# Antibody side chains at the surface of a bAvd-like domain

The target is a bAvd-like domain-containing protein from Eubacteriales, possibly represented here by a single domain. An antibody Fv is modelled against a site made of helices and adjoining loops.

Target sequence: MQQEKFKVIGYIRNLINNVDKNLENFPKKDIEIKNRIRNSSYDLLELAYEANTTEDDGIKISIINKCIAKAKIIDFLVNLSYEKQIINNKRYIKFGESIDEIIKYLVGWKKSIKNQ

Starting Fv: VH: QVQLQQSGAELVRPGTSVKVSCKASGYTSMNNDVEWIKQRPGQGLEWIGVIDRTDGDTNYNEKFRVKATLTADKSSSTAYMQLSSLTSDDSAVYFCARPHFAYWGQGTLVTVSA VL: DIVMTQAAPSVPVTPGESVSISCRSSKSSGLSESSPLLFWFLQRPGQSPQVLIYRQSNRASGVPDRFSGSGSGTAFTLRISRVEAEDVGVYYCMQAGRDTNTFGSGTRLEIK

Folding the sequences together gives this model.
Amino acid sequence: MQQEKFKVIGYIRNLINNVDKNLENFPKKDIEIKNRIRNSSYDLLELAYEANTTEDDGIKISIINKCIAKAKIIDFLVNLSYEKQIINNKRYIKFGESIDEIIKYLVGWKKSIKNQ
Amino acid sequence: QVQLQQSGAELVRPGTSVKVSCKASGYTSMNNDVEWIKQRPGQGLEWIGVIDRTDGDTNYNEKFRVKATLTADKSSSTAYMQLSSLTSDDSAVYFCARPHFAYWGQGTLVTVSA
Amino acid sequence: DIVMTQAAPSVPVTPGESVSISCRSSKSSGLSESSPLLFWFLQRPGQSPQVLIYRQSNRASGVPDRFSGSGSGTAFTLRISRVEAEDVGVYYCMQAGRDTNTFGSGTRLEIK
């Protein structure tokens, strides 16, 4: 059963699109936060593909844990952007929901491997 | 140092319209949302809606979608709320606030009286 | 269409003591489970509201550390330790949603 991994990859792709559309107007002094959010979202997708193509369950679980860690740093950077009053409530909530879904399905994917 | 200055009190007749302004000074954040809040005498706070001053995008509490129209002047730090077809239920103090509800205007009393 | 409930319309307190004010949301959807966008405000008599807490537990600038926010799921609490006379007023919770924001009905803090 591969449903969790298909959903998580879809949610990560959606996050990347949302970053492209909704994080356009950062102040110059804070542009590195924007760049790290974007680059971390790319890294997250890359890690998810790597986990999907890995056959060893132990290594696959290890890569999924790296995905979770990457999702958490994205969450931190989104919170930092909100604290600096760069993004509004609507965008903050939209990214929070997206990150929550990604972590939920990553955890579900890891559990499905362990239950095999 | 950030100040939100609202226009003065209004005494108006039923069936007319009124426009309340909210001007920011000292505000430098990239978040350009302006929130509007209603408070009837002796009652609680009601959220009316928000406008993003950057592009004019709005979201309304459905209760106020017909009653209130939010606008903004792109060339100034001023946002506006127009209330239409006024009735006695519209008599209230109206506040503006800016992100993250950290800055509030002084309130504008609107009194609707025959 | 989130409803925010503050079940107590007033709470009496003796100066110097601690008090808690409760707020409950009809839904937990639309927010990160670890950091819901929940605010607490104080409105003193004749004044504009003042934000005390944002994002459930973060104190706004200039707010004394005797104010603290907590909660999980749909239940939220504002705790005020060592209550002072200047803390008298009405306390509102508010939850920010994606498209709309919703205030609670308010809880008046009264000195007995």

All structures and binding outcomes are computed predictions, unconfirmed by measurement. Numbering is sequential along each chain, not by antibody convention.

Initially, the heavy chain meets the loops around target P27, Q85 and N88, while the light chain covers helical target residues including Y82, E83 and Y92. Each round alters the baseline, the best design so far.

## Round 1

It seems that light-chain F39P and Y54S, placed in the starting design, are unfavorable to predicted binding. Light-chain Y54 packs against and hydrogen-bonds to target E83, which serine hardly reaches. Proline loses the faint contact of light-chain F39 with target Y82 and N89 and may distort the backbone. Either change could be responsible, and neither is kept.

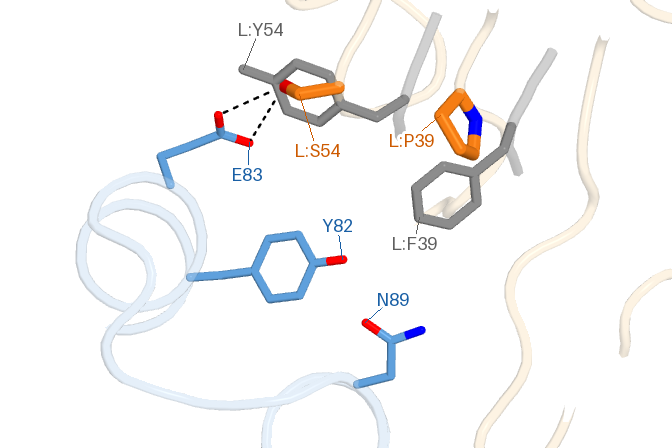
Light-chain Y54S and F39P near target Y82, E83 and N89, with old side chains gray, new ones orange and target residues blue. Only one of the repeated predictions is pictured each time, with dashes for its possible hydrogen bonds; the text follows the consensus of the predictions, so the two can differ.

## Round 2

Consider heavy-chain M30P with light-chain G97N: the pair is predicted to help binding. Methionine lies against target N25 and P27, whereas proline meets P27 and I86, a more nonpolar pairing that may suit its ring. Light-chain position 97 only grazes target I93 before and after. Elsewhere, the light chain gains packing against target K90, E97 and I103. The credit cannot be divided, and both changes enter the baseline.

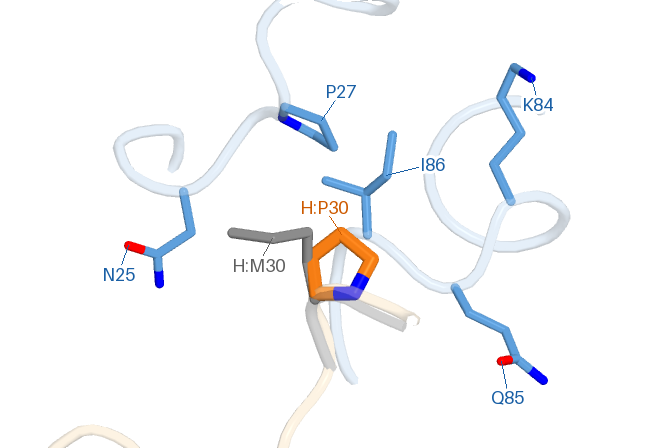
Heavy-chain M30P near target N25, P27 and I86.

## Round 3

The binder bearing heavy-chain D57V and light-chain R55Y is predicted to stick far worse than the baseline. Heavy-chain D57 forms a salt bridge with target K90. Light-chain R55 forms another with target E83, hydrogen-bonds to N79 and rests against Y82 and Y92. Neutral replacements cannot supply either charge pair, a plausible cause, although the variant cannot be placed reliably enough to read its contacts. Both are discarded.

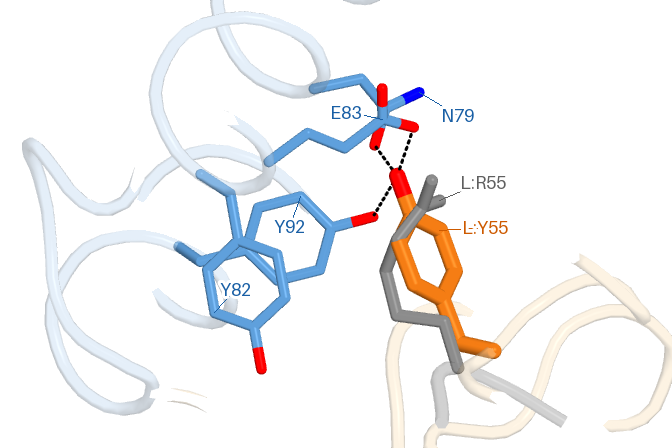
Light-chain R55Y with target N79, Y82, E83 and Y92.

## Round 4

Introducing heavy-chain P30G and light-chain N97H leaves predicted affinity about the same. Glycine gives up proline's packing against target P27 and I86, while histidine, like asparagine, merely brushes target I93. A new hydrogen bond from light-chain S34 to target N79 may compensate, or the proline packing may be dispensable. The baseline stands.

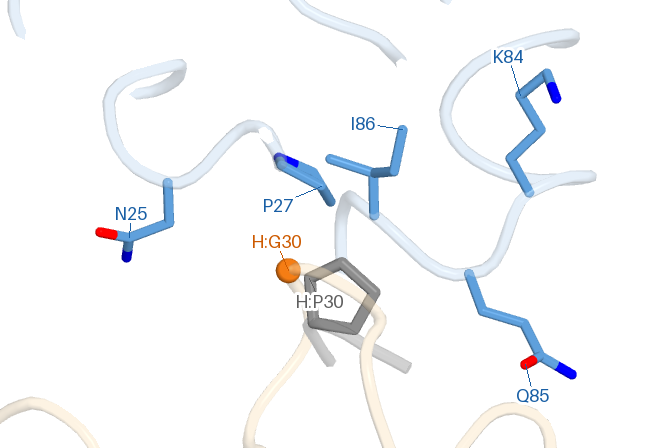
Heavy-chain P30G beside target N25, P27, Q85 and I86.

## Round 5

Heavy-chain P99G and light-chain E33I, placed in the baseline, appear favorable to modelled binding. Isoleucine keeps the backbone hydrogen bond to target D100 and the contact with I103, and adds packing against D75 and D100. Removing a negative charge near these aspartates plausibly relieves repulsion. Glycine preserves the backbone bond to target Q85, while neighboring heavy-chain H100 moves its hydrogen bonds from target Y82 to Q85 and the I87 backbone. Either change may contribute, and both are carried forward.

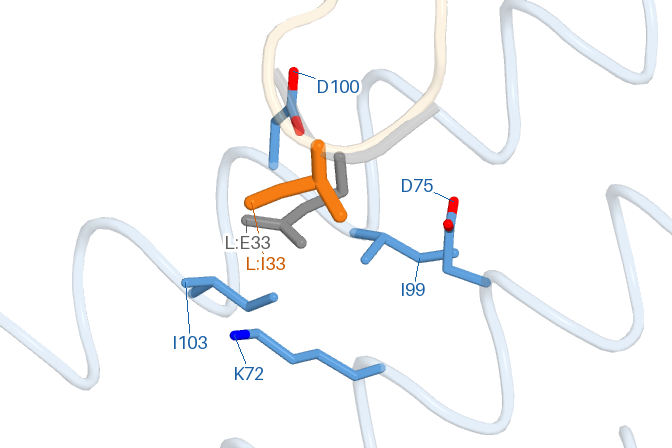
Light-chain E33I among target D75, D100 and I103.

## Round 6

Consider heavy-chain S29V with light-chain Y54E: predicted binding hardly changes. Valine lies against target Q85 as serine does. Glutamate loses tyrosine's hydrogen bond and packing with target E83, while light-chain S34 and R55 gain hydrogen bonds to target N79. The tyrosine contacts therefore seem replaceable. Neither change is adopted.

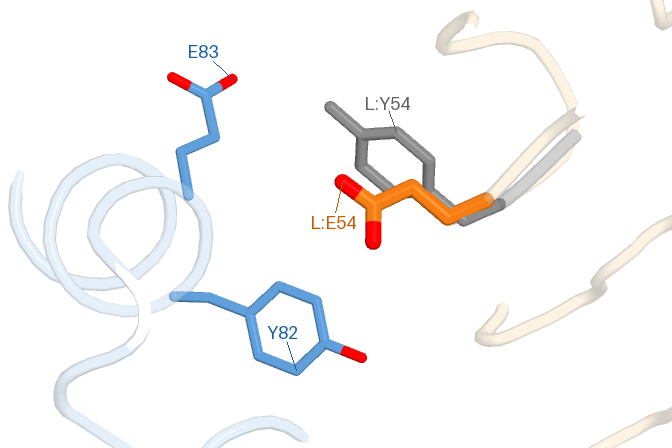
Light-chain Y54E near target Y82 and E83.

## Round 7

The binder bearing light-chain L31S and Y54W is expected to hold the target less well than the baseline. Tryptophan packs against target Y82 and E83 but lacks tyrosine's hydrogen bond. Serine abandons leucine's contacts with target G96 and E97, and light-chain S32 and I33 lose their backbone bonds to target D100. Since round 6 tolerates losing the tyrosine, the likelier explanation is that leucine holds this loop in place. The pair is dropped.

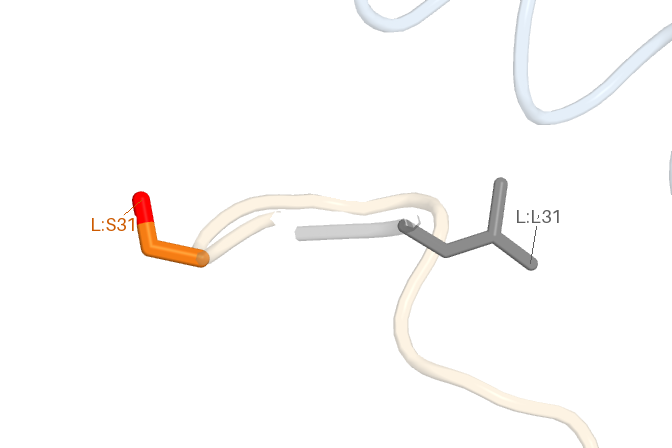
Light-chain L31S, with the old binder laid onto the new pose and no target residue close enough to draw.

## Round 8

Introducing heavy-chain P30E and D33N lowers computed affinity. Glutamate retains contact with target P27 but not I86. Heavy-chain D33 hydrogen-bonds to and packs against target N88, which asparagine scarcely contacts, perhaps because that amide prefers a charged acceptor. The salt bridge from heavy-chain D57 to target K90 also disappears. These losses cannot be separated, and the baseline is retained.

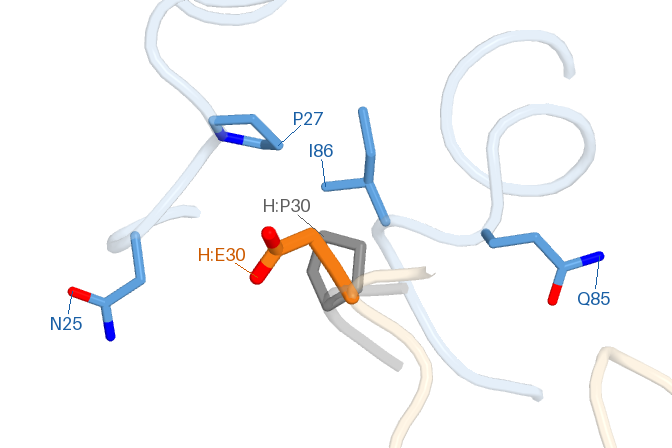
Heavy-chain P30E near target P27 and I86.

## Round 9

It seems that light-chain I33L and A96I, added to the baseline, favor predicted binding. Leucine packs against target K72 and D75 rather than D75, D100 and I103, while keeping the backbone bond to D100. Isoleucine reaches target N89, which alanine only skims, and light-chain S34 gains a hydrogen bond to target N79. A closer fit at either position could explain the gain. Both changes join the baseline.

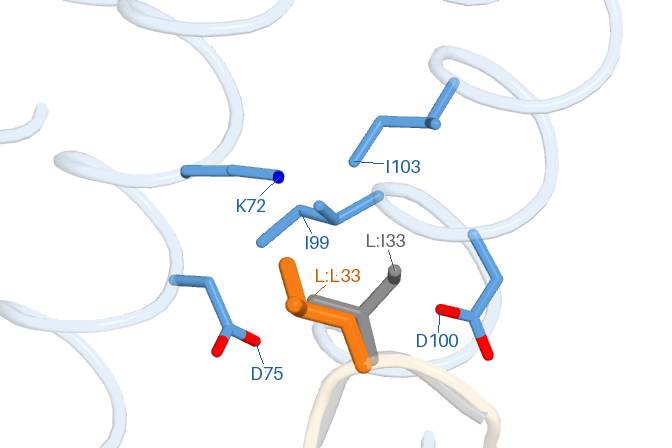
Light-chain I33L among target K72, D75, D100 and I103.

## Round 10

Consider heavy-chain E35H with light-chain L33R: together they are predicted to hurt binding. Arginine forms a salt bridge with target D75 but loses leucine's K72 packing and backbone bond to D100. Light-chain S34 and S35 also lose hydrogen bonds to target N79 and Y92, suggesting that the new charge pair displaces the loop. Heavy-chain position 35 stays marginal to target N89, so contacts reveal little about its role. Neither change is kept.

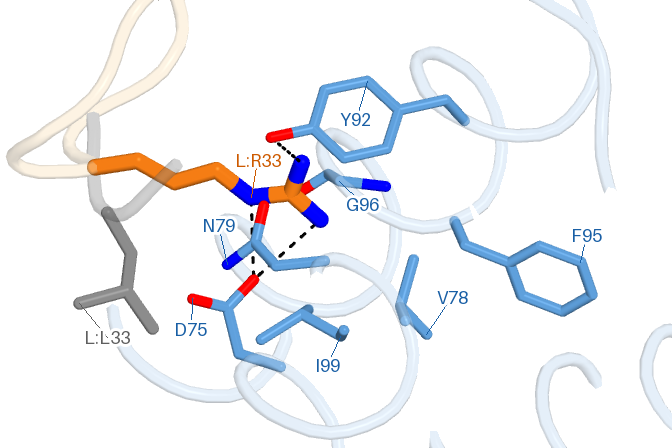
Light-chain L33R near target D75, N79, Y92 and G96.

## Round 11

The binder bearing heavy-chain D33E and F101W is modelled as sticking worse than the baseline. Glutamate reproduces aspartate's contacts with target N88, and tryptophan, like phenylalanine, only grazes N89, so direct contacts do not explain the result. Added bulk may disturb neighbors: heavy-chain D52 loses its salt bridge to target R91, and heavy-chain H100 its hydrogen bond to target Q85. The baseline stays.

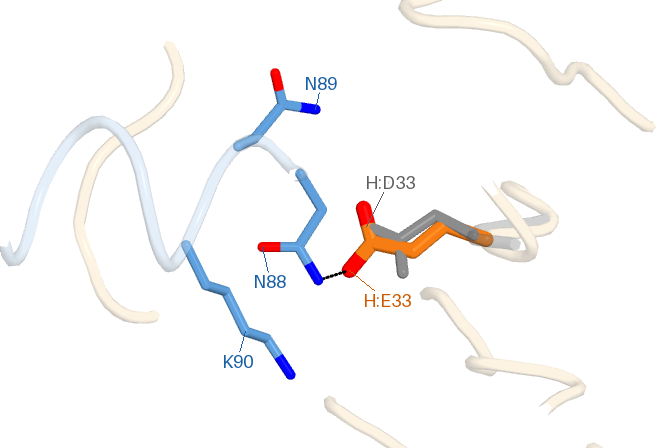
Heavy-chain D33E beside target N88, N89 and K90.

## Round 12

Introducing heavy-chain S29K and T54Y leaves expected affinity essentially unchanged. Lysine rests against target Q85, which serine hardly meets, while tyrosine remains as peripheral to target N25 as threonine. Larger side chains seem to offer little at this edge, and neither is carried forward.

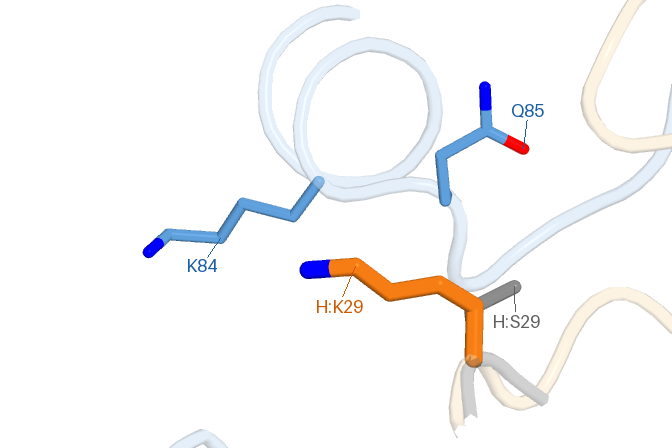
Heavy-chain S29K beside target K84 and Q85.

## Round 13

Heavy-chain D52S and light-chain F39S, placed in the baseline, appear unfavorable to computed binding. Aspartate's salt bridge with target R91 and phenylalanine's slight contact with Y82 and N89 both vanish, and neither serine engages the target steadily. The lost charge pair may matter, but this round and round 1 also suggest that light-chain F39 supports the antibody's own structure. Both changes are discarded.

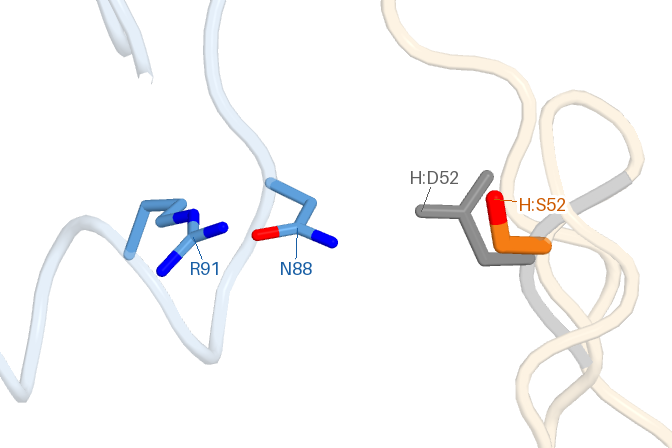
Heavy-chain D52S near target N88 and R91.

## Round 14

Consider heavy-chain D57P with light-chain S32H: predicted binding stays about level. Histidine keeps serine's backbone bond to target D100 and adds a side-chain hydrogen bond and packing there. Proline forfeits the salt bridge to target K90, and the one between heavy-chain D52 and target R91 also goes. Gains may offset losses, but neither bridge appears indispensable, which points toward light-chain R55Y as the main liability in round 3. The baseline is unchanged.

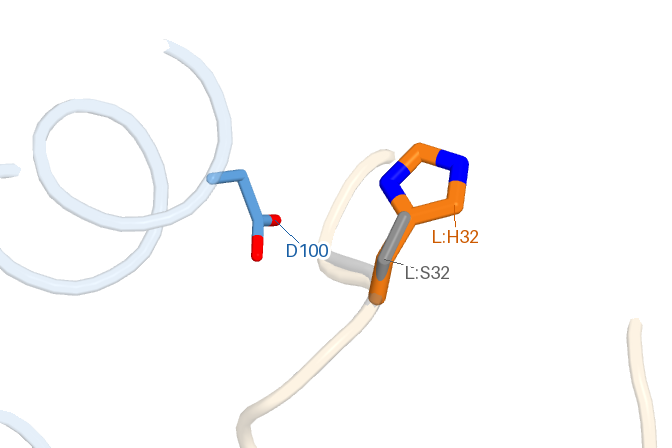
Light-chain S32H beside target D100.

## The resulting design

The best design comes from round 9 and is predicted to bind far better than the start. It carries heavy-chain M30P and P99G with light-chain E33L, A96I and G97N.

Final Fv: VH: QVQLQQSGAELVRPGTSVKVSCKASGYTSPNNDVEWIKQRPGQGLEWIGVIDRTDGDTNYNEKFRVKATLTADKSSSTAYMQLSSLTSDDSAVYFCARGHFAYWGQGTLVTVSA VL: DIVMTQAAPSVPVTPGESVSISCRSSKSSGLSLSSPLLFWFLQRPGQSPQVLIYRQSNRASGVPDRFSGSGSGTAFTLRISRVEAEDVGVYYCMQINRDTNTFGSGTRLEIK

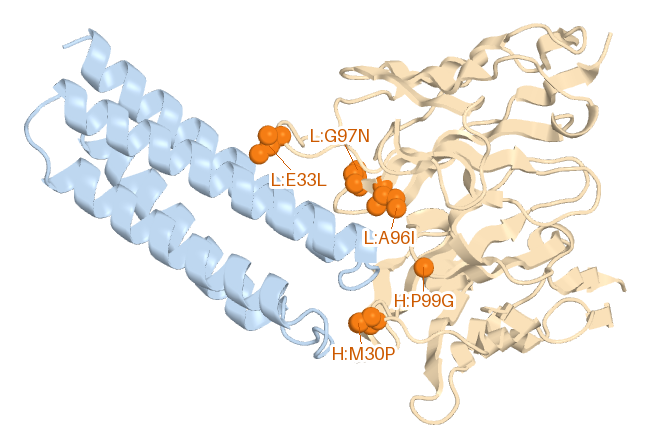
The final complex, with the target pale blue, the binder pale orange and side chains that differ from the start as orange spheres.

## What the predictions favor

Along the helices, the predictions favor aliphatic light-chain residues: L31 against target Y92, G96 and E97, L33 against target K72 and D75, and L37 and I96 around target N89. Light-chain positions 32 to 35 add hydrogen bonds to target D75, N79, Y92 and D100. Light-chain R55 supplies a positive partner for target E83 and appears especially worth preserving.

At the loops, they favor heavy-chain D33 facing target N88, with heavy-chain N31, G99 and H100 hydrogen-bonding to target Q85. Compact proline or glycine suits heavy-chain position 30, and acidic heavy-chain D52 and D57 complement target R91 and K90. Heavy-chain positions 29 and 54 seem permissive.

Because every change is tested in a pair, single-position advice remains inference. With that caveat, the predictions disfavor charge at light-chain position 33, shrinking light-chain L31 or F39, replacing light-chain R55, and even conservative changes to heavy-chain D33.